The target is a tetratricopeptide repeat protein from Paenibacillus.

Target sequence: MEKALLEQLNLWHRDKEYEKIIAAILEISEQERDYDAVGHLARAMNNLERYEEAVQQLLTIDKQGENDPLWHFRLGYSYYYQSQYEEAVREFEIANKLDPEDKSALMFLD

Starting nanobody binder, numbered sequentially along the chain: EVQLVESGGGLVQPGGSLRLSCAASGSIGNIIIMAWYRQAPGKGRELVAGIYRGGGTVYADSVKGRFTISRDNAKNTLYLQMNSLRPEDTAVYYCAFSDQYGGTLSSLDYWGQGTLVTVSS

Predicted complex (target, then binder):
């Protein structure tokens, strides 16, 4: 991902311009969307409550993400808000195991 | 513009108690997550406690059983009840929150200026 695009995506996230994030990433051909681009896309979709689409996007990078606690956390978040609690718990538990010092996933396991 | 104002810090004896408050001013959206962090002199900032919109909470191991995080949904106010205080709890305490999904606790969007808690005999 180009540095200029990354900076713009972060500014749009700060300003809650989630549709602009999605539009910009969807203009990139699917083969050229890297791991970070798909992550930004899914985060923007989750903020728009487009949880099923966020899951679909996250699963396209599952091999790259399977050892990344952030990927599992985002997937668990999407499942949680779709009331898919068994799937959410599984993902949050993996996120916590991969990075036990980051306690974010534990807030959802109670 | 959103501002977070912490209050309730001060000097207290070991074994004492303090209650920290964090009030949000300005126009804020739907709060997703709120947390307390602290930073002791010469150390990095560390999570103390977090509370999620659905009511789930998390605590650092060093404060479990002694500290309680809570929020007043009507006032957009975050609290930290600190009991059985120890000299190791001496730090500047910061509240932080986010009104959007950003990922983990390490990516909170709004931060307060901090309130000093000193635990000393």
């Amino acid at each position: 991902m180009e540095k200029a695009l990354l900076e713009q995506l972060n500014l749009w996230h700060r300003d809650k311009e989630y549709e602009k994030i999605i539009a910009a990433i969807l203009e990139i051909s699917e083969q050229e969307r890297d791991y970070d681009a798909v992550g930004h896309l899914a985060r923007a979709m989750n903020n728009l409550e487009r949880y099923e689409e966020a899951v679909q996007q996250l699963l396209t990078i599952d091999k790259q993400g399977e050892n990344d606690p952030l990927w599992h956390f985002r997937l668990g978040y999407s499942y949680y808000y779709q009331s898919q609690y068994e799937e959410a718990v599984r993902e949050f538990e993996i996120a916590n195991k991969l990075d036990p010092e980051d306690k974010s996933a534990l807030m959802f396991l109670d | 513009e959103v501002q977070l104002v912490e209050s309730g810090g001060g000097l207290v004896q070991p074994g004492g108690s303090l209650r920290l408050s964090c009030a949000a001013s300005g126009s804020i959206g739907n709060i997703i997550i709120m947390a307390w962090y602290r930073q002791a002199p010469g150390k990095g900032r560390e999570l103390v406690a977090g509370i999620y919109r659905g009511g789930g909470t998390v605590y650092a191991d060093s404060v479990k059983g002694r500290f309680t995080i809570s929020r007043d949904n009507a006032k957009n106010t975050l609290y930290l009840q600190m009991n059985s205080l120890r000299p190791e709890d001496t730090a500047v305490y910061y509240c932080a929150f986010s009104d959007q999904y950003g990922g983990t606790l390490s990516s909170l969007d709004y931060w307060g200026q901090g309130t000093l808690v000193t635990v000393s005999s």

All structures and binding effects here are computed predictions that experiments would have to confirm.

## Candidate 1

In the binder's CDR3, Gln100 hydrogen-bonds to target Tyr18 and the His13 backbone, while Tyr101 lies against target Arg43, Asn46, Asn47 and Tyr77. What does Q100P + Y101E do?

Prediction: Computed binding goes down sharply, with no reliable placement on the target. Proline cannot reproduce glutamine's side-chain hydrogen bonds, though either mutation could be responsible.

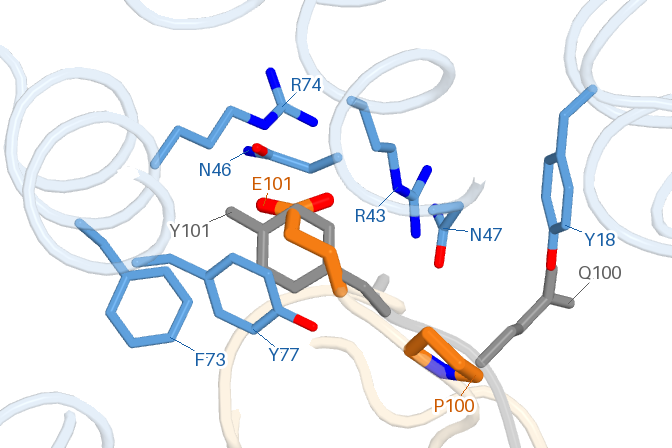
Q100P + Y101E, with old side chains gray, new ones orange and target residues, including Tyr18, Asn47 and Tyr77, blue. In every panel, a dashed line is a polar contact in that particular model; a bond that most other predictions lack is treated as absent in the text.

## Candidate 2

Besides hydrogen-bonding, binder Gln100 rests against target His13, Lys16 and Tyr18. Can the hydrocarbon side chain of Q100I do its job?

Prediction: There is a steep drop in computed binding, and no dependable complex emerges. This polar patch probably needs the amide that isoleucine lacks.

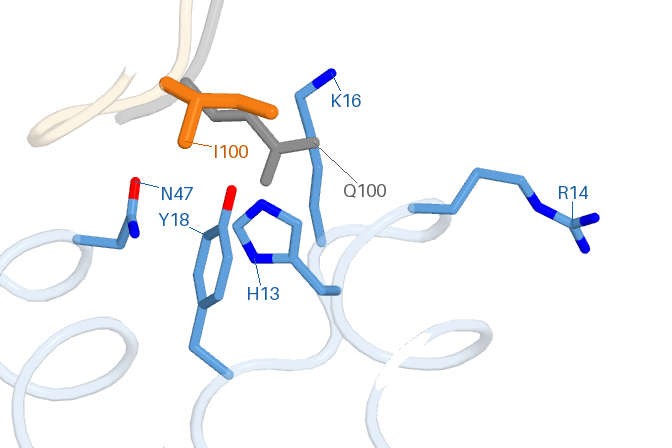
Q100I beside target His13, Lys16 and Tyr18.

## Candidate 3

Binder Val58, in CDR2, touches target Lys103, Leu106 and Met107. What happens when V58A trims it?

Prediction: Computed binding goes up, and this becomes the working design. Ala58 keeps target Lys103 and Leu106 but gives up Met107, while binder Thr104 gains target Phe73. The smaller side chain may let the nanobody settle more comfortably.

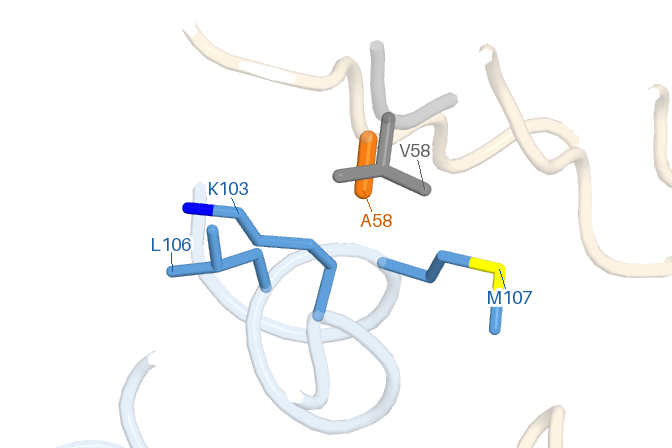
V58A with target Lys103, Leu106 and Met107.

## Candidate 4

Binder Thr104 meets target Phe73 and Ser104. Binder Leu105 contacts target Lys103, Ser104 and Met107, and its backbone hydrogen-bonds to that serine. How does T104I + L105K fare?

Prediction: Down goes computed binding, a long way, leaving the pose uncertain. One possible cause is a positive charge placed beside target Lys103, where leucine offered nonpolar packing.

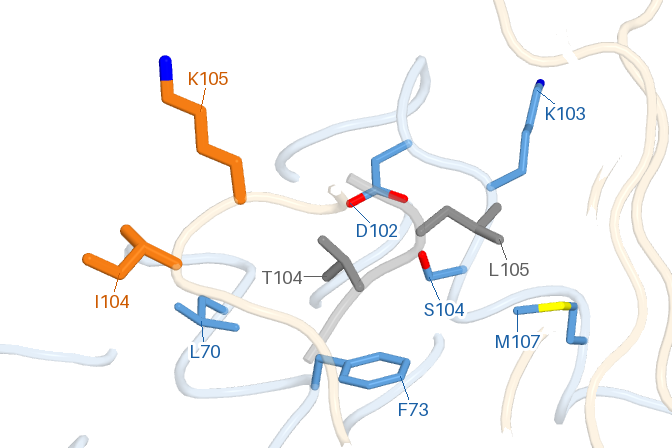
T104I + L105K laid onto the earlier design's pose, near target Phe73, Lys103 and Met107.

## Candidate 5

Binder Gly56 only grazes target Met107, and binder Thr57 brushes Leu106 and Met107. What comes of enlarging both with G56Y + T57M?

Prediction: Computed binding goes far down, and the binder finds no convincing position. The CDR2 turn may need glycine's flexibility, or may lack room for the added bulk.

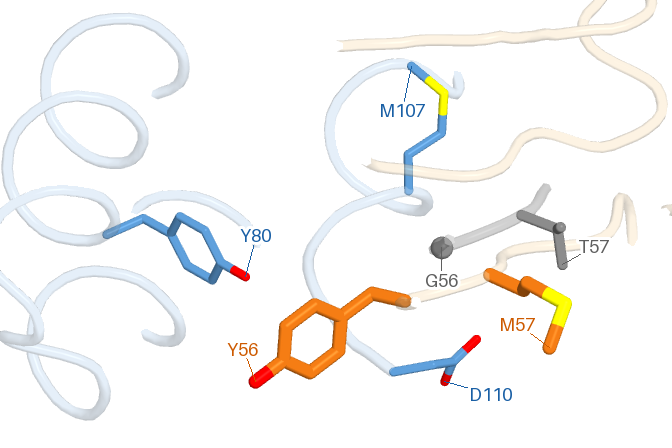
G56Y + T57M near target Tyr80, Met107 and Asp110.

## Candidate 6

Binder Gln100 still bonds to target His13 and Tyr18 and leans on Lys16. Is the shorter polar side chain of Q100T enough?

Prediction: Computed binding goes down. Thr100 touches target His13 but loses the hydrogen bonds and Lys16, and binder Tyr101 slips off target Tyr77. The position seems to require reach as well as polarity.

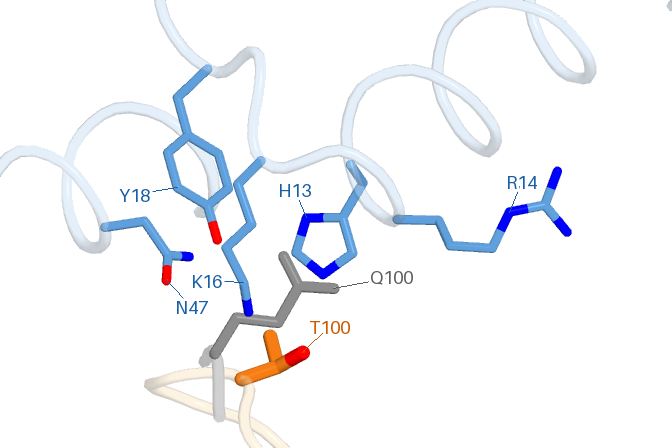
Q100T with target His13, Lys16 and Tyr18.

## Candidate 7

Binder Gly56 and Thr57 skim target Met107, and binder Ala58 sits against target Lys103 and Leu106. Where does G56I + T57S + A58Y lead?

Prediction: It takes computed binding sharply down, without a trustworthy pose. Crowding at position 58 would fit the earlier gain from alanine, but these mutations cannot be separated.

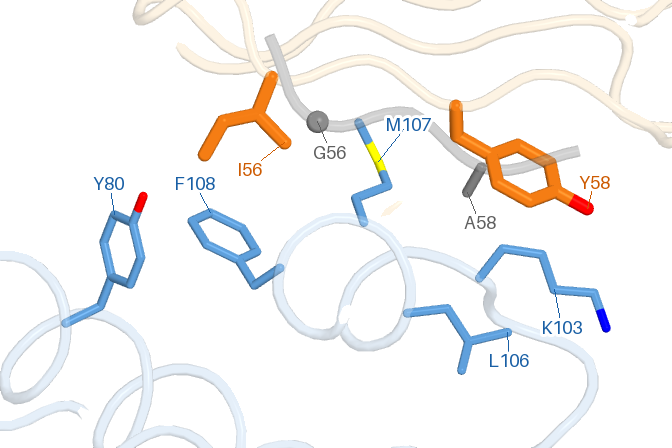
G56I and A58Y near target Lys103, Leu106 and Met107.

## Candidate 8

Binder Leu105 lies across target Lys103, Ser104 and Met107. What if L105P closes its side chain into a ring?

Prediction: A large fall in computed binding follows. Pro105 keeps the backbone hydrogen bond to target Ser104, but trades target Lys103 and Met107 for Phe73 and Asp102. Binder Thr104 loses target Phe73, while the binder's Gly102 backbone gains a bond to target Arg43. Proline apparently rearranges the loop, and the new contacts do not make up for leucine's packing.

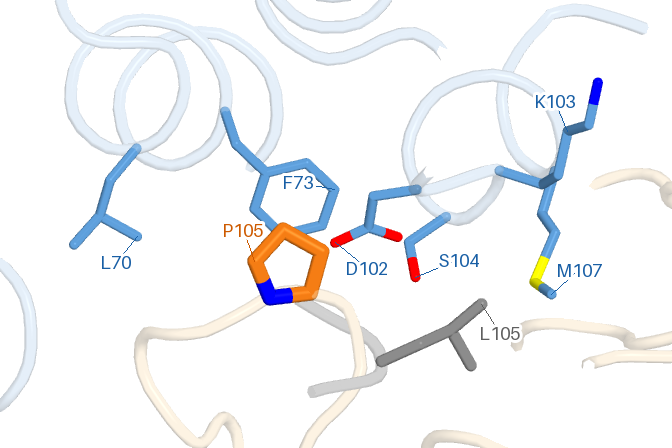
L105P among target Phe73, Asp102, Ser104 and Met107.

## Candidate 9

Binder Tyr59 lightly touches target Lys103, binder Gly102 has no consistent partner, and binder Gly103 grazes target Phe73. How does Y59S + G102K + G103K change things?

Prediction: Computed binding goes down heavily, and the docking is unresolved. The lysines might restrict the loop or be repelled by target Arg43.

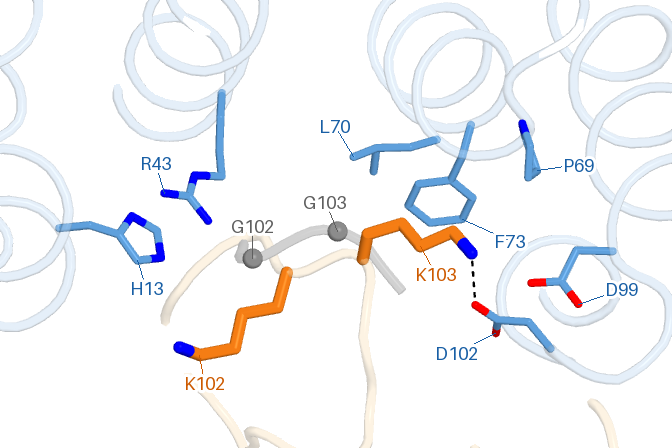
G102K and G103K near target Arg43, Phe73 and Asp102.

## Candidate 10

Binder Tyr52 rests on target Met107 and Phe108, and binder Leu105 on target Lys103, Ser104 and Met107. What is the effect of Y52F + L105P?

Prediction: Again computed binding goes far down, with no credible pose. L105P is already costly alone, so this says little about removing the tyrosine hydroxyl.

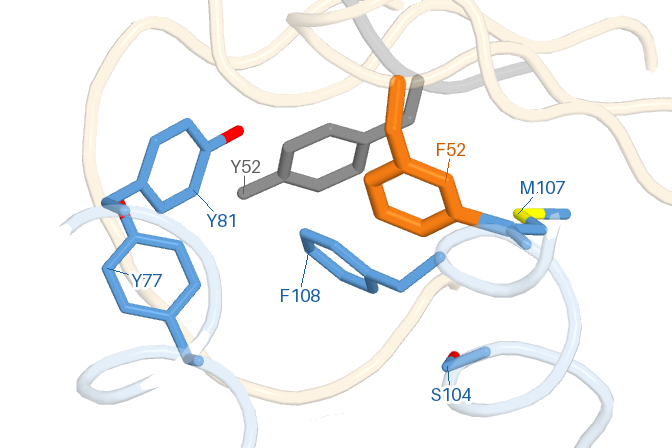
Y52F with target Tyr81, Met107 and Phe108.

## Candidate 11

Binder Gly50 and Thr57 have glancing contact with target Met107, as binder Gly103 does with target Phe73. What follows from G50K + T57I + G103I?

Prediction: Computed binding drops steeply, and no binding arrangement is well supported. Long side chains may not fit where the glycines sit, since light contact need not mean spare room.

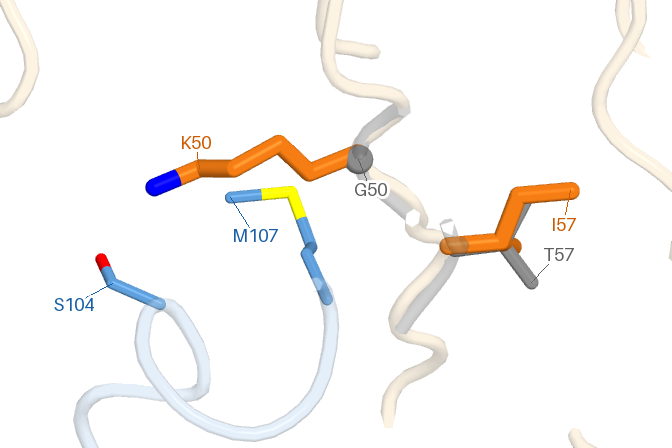
G50K and T57I laid onto the earlier design's pose, beside target Ser104 and Met107.

## Candidate 12

Binder Gly56 sits at the edge of target Met107, and binder Gly103 at the edge of target Phe73. How does the complex respond to G56I + G103Q?

Prediction: The pose becomes unreliable as computed binding goes sharply down. Every replacement of Gly56 so far accompanies a large loss, though always alongside other mutations.

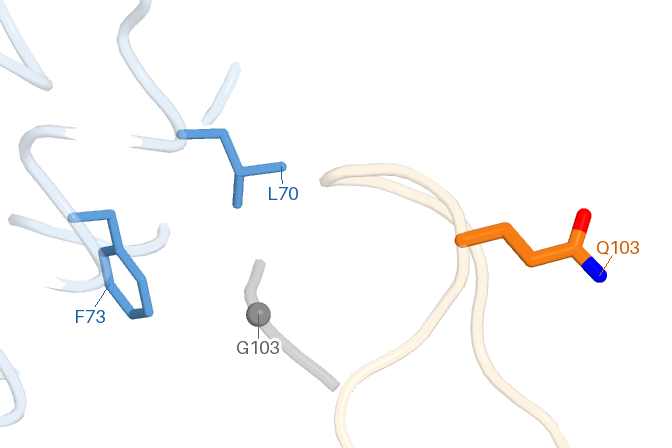
G103Q laid onto the earlier design's pose, near target Leu70 and Phe73.

## Candidate 13

Binder Ile33, in CDR1, presses on target Met107, which binder Gly50 just reaches. Binder Ala58 meets target Lys103 and Leu106. What does I33L + G50I + A58G bring?

Prediction: It sends computed binding far down, with no settled complex. Packing around target Met107 may be disturbed, but no single mutation can be blamed.

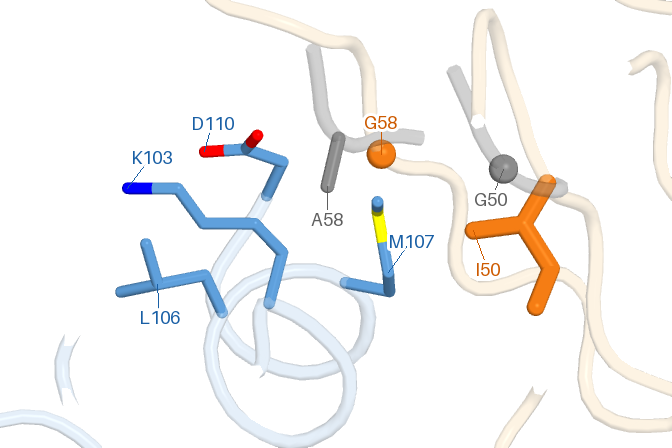
G50I and A58G near target Lys103, Leu106 and Met107.

## Candidate 14

Binder Tyr52 covers target Met107 and Phe108. Binder Tyr101 contacts target Asn46, Asn47 and Tyr77, with a backbone hydrogen bond to Asn47. What happens when Y52R + Y101A removes both rings?

Prediction: Computed binding goes up, and both mutations enter the working design. Arg52 keeps tyrosine's contacts and adds hydrogen bonds to target Tyr80 and the Met107 backbone. Ala101 retains the backbone bond and still touches target Asn47 and Tyr77. Arginine's long stem and polar tip plausibly suit this mixed surface, although neither mutation is tested alone.

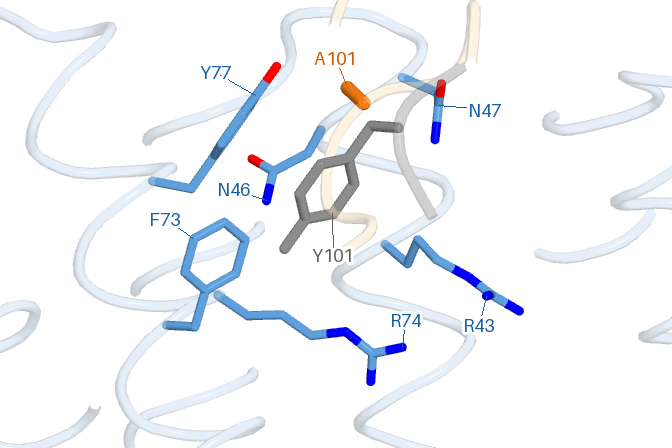
Y101A with target Asn46, Asn47 and Tyr77.

## Candidate 15

Binder Ala58 adjoins target Lys103 and Leu106, and binder Asp99 forms a salt bridge with target Lys16. How does A58Y + D99Q compare?

Prediction: Computed binding goes down by a wide margin. Tyr58 reaches no new partners, and neutral Gln99 only brushes target Lys16 and Asn47. Binder Asp61 also loses its salt bridge to target Lys103, and binder Gln100 parts from target Lys16 and Tyr18. Losing the charge pairs probably accounts for much of the drop.

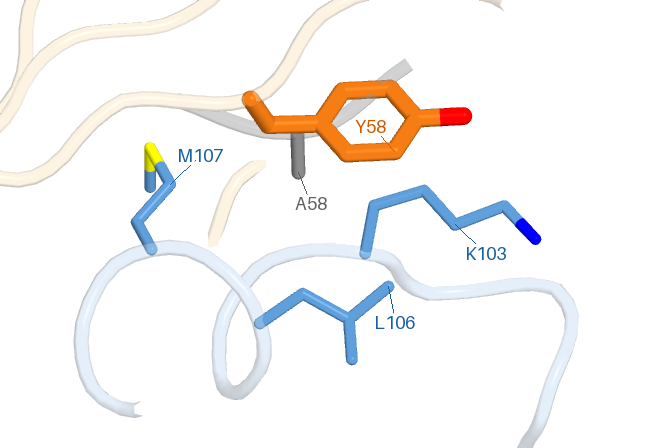
A58Y against target Lys103, Leu106 and Met107.

## Candidate 16

Binder Gly103 has only a faint contact with target Phe73. What does an aromatic ring, G103F, do here?

Prediction: It brings computed binding down. Phe103 still only grazes target Phe73, so the contacts do not explain the loss. The ring may burden the loop without finding a partner.

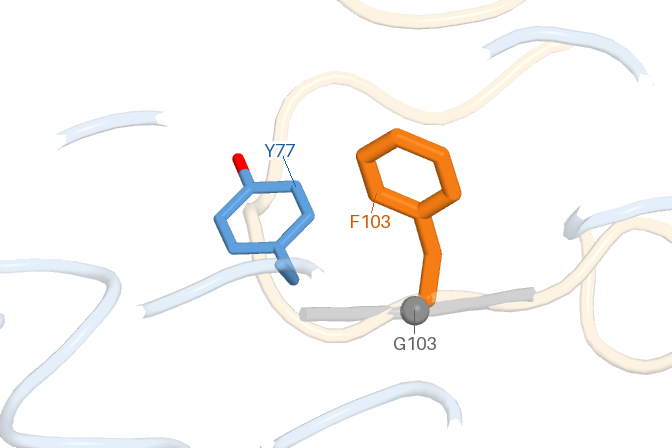
G103F near target Tyr77.

## Candidate 17

Binder Ile32 skims target Tyr77, binder Gly103 skims target Phe73, and binder Thr104 touches target Phe73 and Ser104. What results from I32Q + G103S + T104R?

Prediction: Up goes computed binding, and all three mutations join the working design. Gln32 and Ser103 remain peripheral. Arg104 keeps threonine's partners, reaches target Leu70 and forms a salt bridge with target Asp102. That makes arginine the likeliest contributor, though its effect is not isolated.

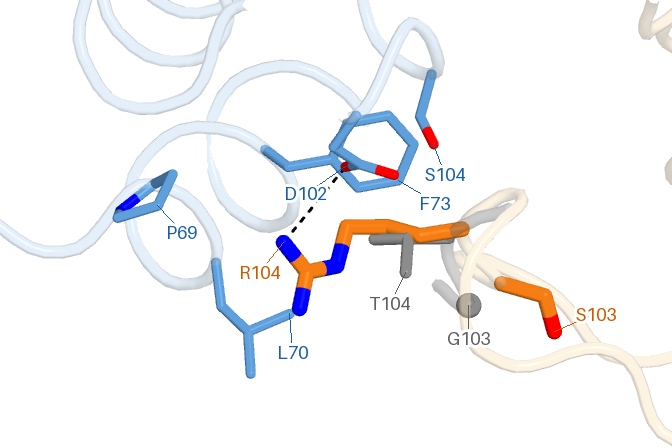
G103S and T104R with target Leu70, Phe73, Asp102 and Ser104.

## Candidate 18

Binder Gly102 lightly meets target Phe73 and Tyr77, and binder Ser106 does the same with target Asp102 and Ser104. What difference does G102V + S106T make?

Prediction: Computed binding holds about level, so the working design stays. Val102 nestles against target Arg43, Asn46, Asn47 and Tyr77, Thr106 meets target Asp102, and new backbone hydrogen bonds appear. However, binder Ala101 loses its packing against target Asn47 and Tyr77, and binder Gln100 leaves target Lys16. Gains and losses seem to cancel.

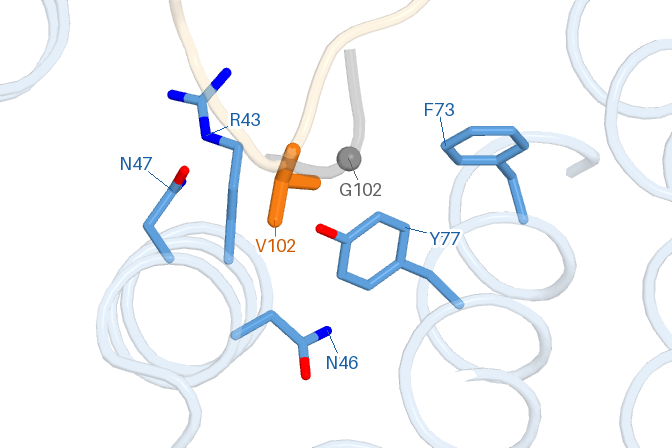
G102V among target Arg43, Asn46, Asn47 and Tyr77.

## Candidate 19

Binder Gln100 hydrogen-bonds to target His13 and Tyr18, while binder Leu105 spans target Lys103, Ser104 and Met107. What if Q100L + L105T reverses their polarities?

Prediction: Computed binding goes down sharply. Leu100 touches target Arg14 and Lys16 without glutamine's hydrogen bonds. Thr105 bonds to target Asp102 and Ser104 but leaves Lys103, and binder Ala101 loses its packing. The loss at position 100 is a likely cause, given the earlier substitutions there.

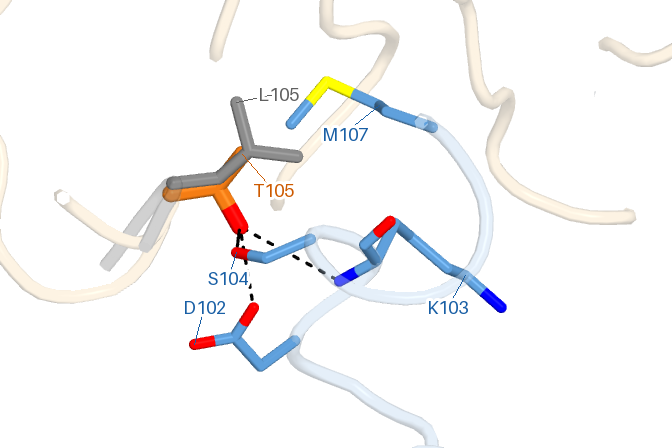
L105T with target Asp102, Lys103, Ser104 and Met107.

## What the predictions favor

The best design overall is candidate 17, carrying I32Q + Y52R + V58A + Y101A + G103S + T104R. Its computed binding is far above that of the start, and its interface is predicted with confidence.

Final sequence: EVQLVESGGGLVQPGGSLRLSCAASGSIGNIQIMAWYRQAPGKGRELVAGIRRGGGTAYADSVKGRFTISRDNAKNTLYLQMNSLRPEDTAVYYCAFSDQAGSRLSSLDYWGQGTLVTVSS

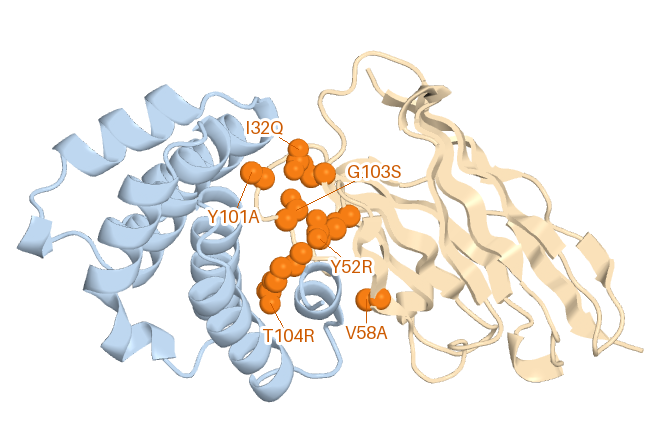
The final complex, with the target pale blue, the binder pale orange and side chains that differ from the start as orange spheres.

The predictions favor a binder that pairs with the target's charges: Asp99 with target Lys16, Asp61 with target Lys103, and Arg104 with target Asp102. They also favor glutamine at binder position 100, long and polar enough to bond with target His13 and Tyr18.

Around target Met107, the preferred arrangement has nonpolar Ile33 and Leu105, plus Arg52, which both packs there and hydrogen-bonds to target Tyr80. Binder Leu47 and a small Ala58 lie against target Lys103. Alanine suffices at binder position 101, where the backbone bonds to target Asn47.

The predictions discourage shortening binder Gln100 or making it nonpolar, and putting proline at binder position 105 or phenylalanine at 103. Less certainly, because the evidence comes from combined mutations, they also weigh against neutralizing binder Asp99 and adding bulk at binder positions 50, 56 and 58.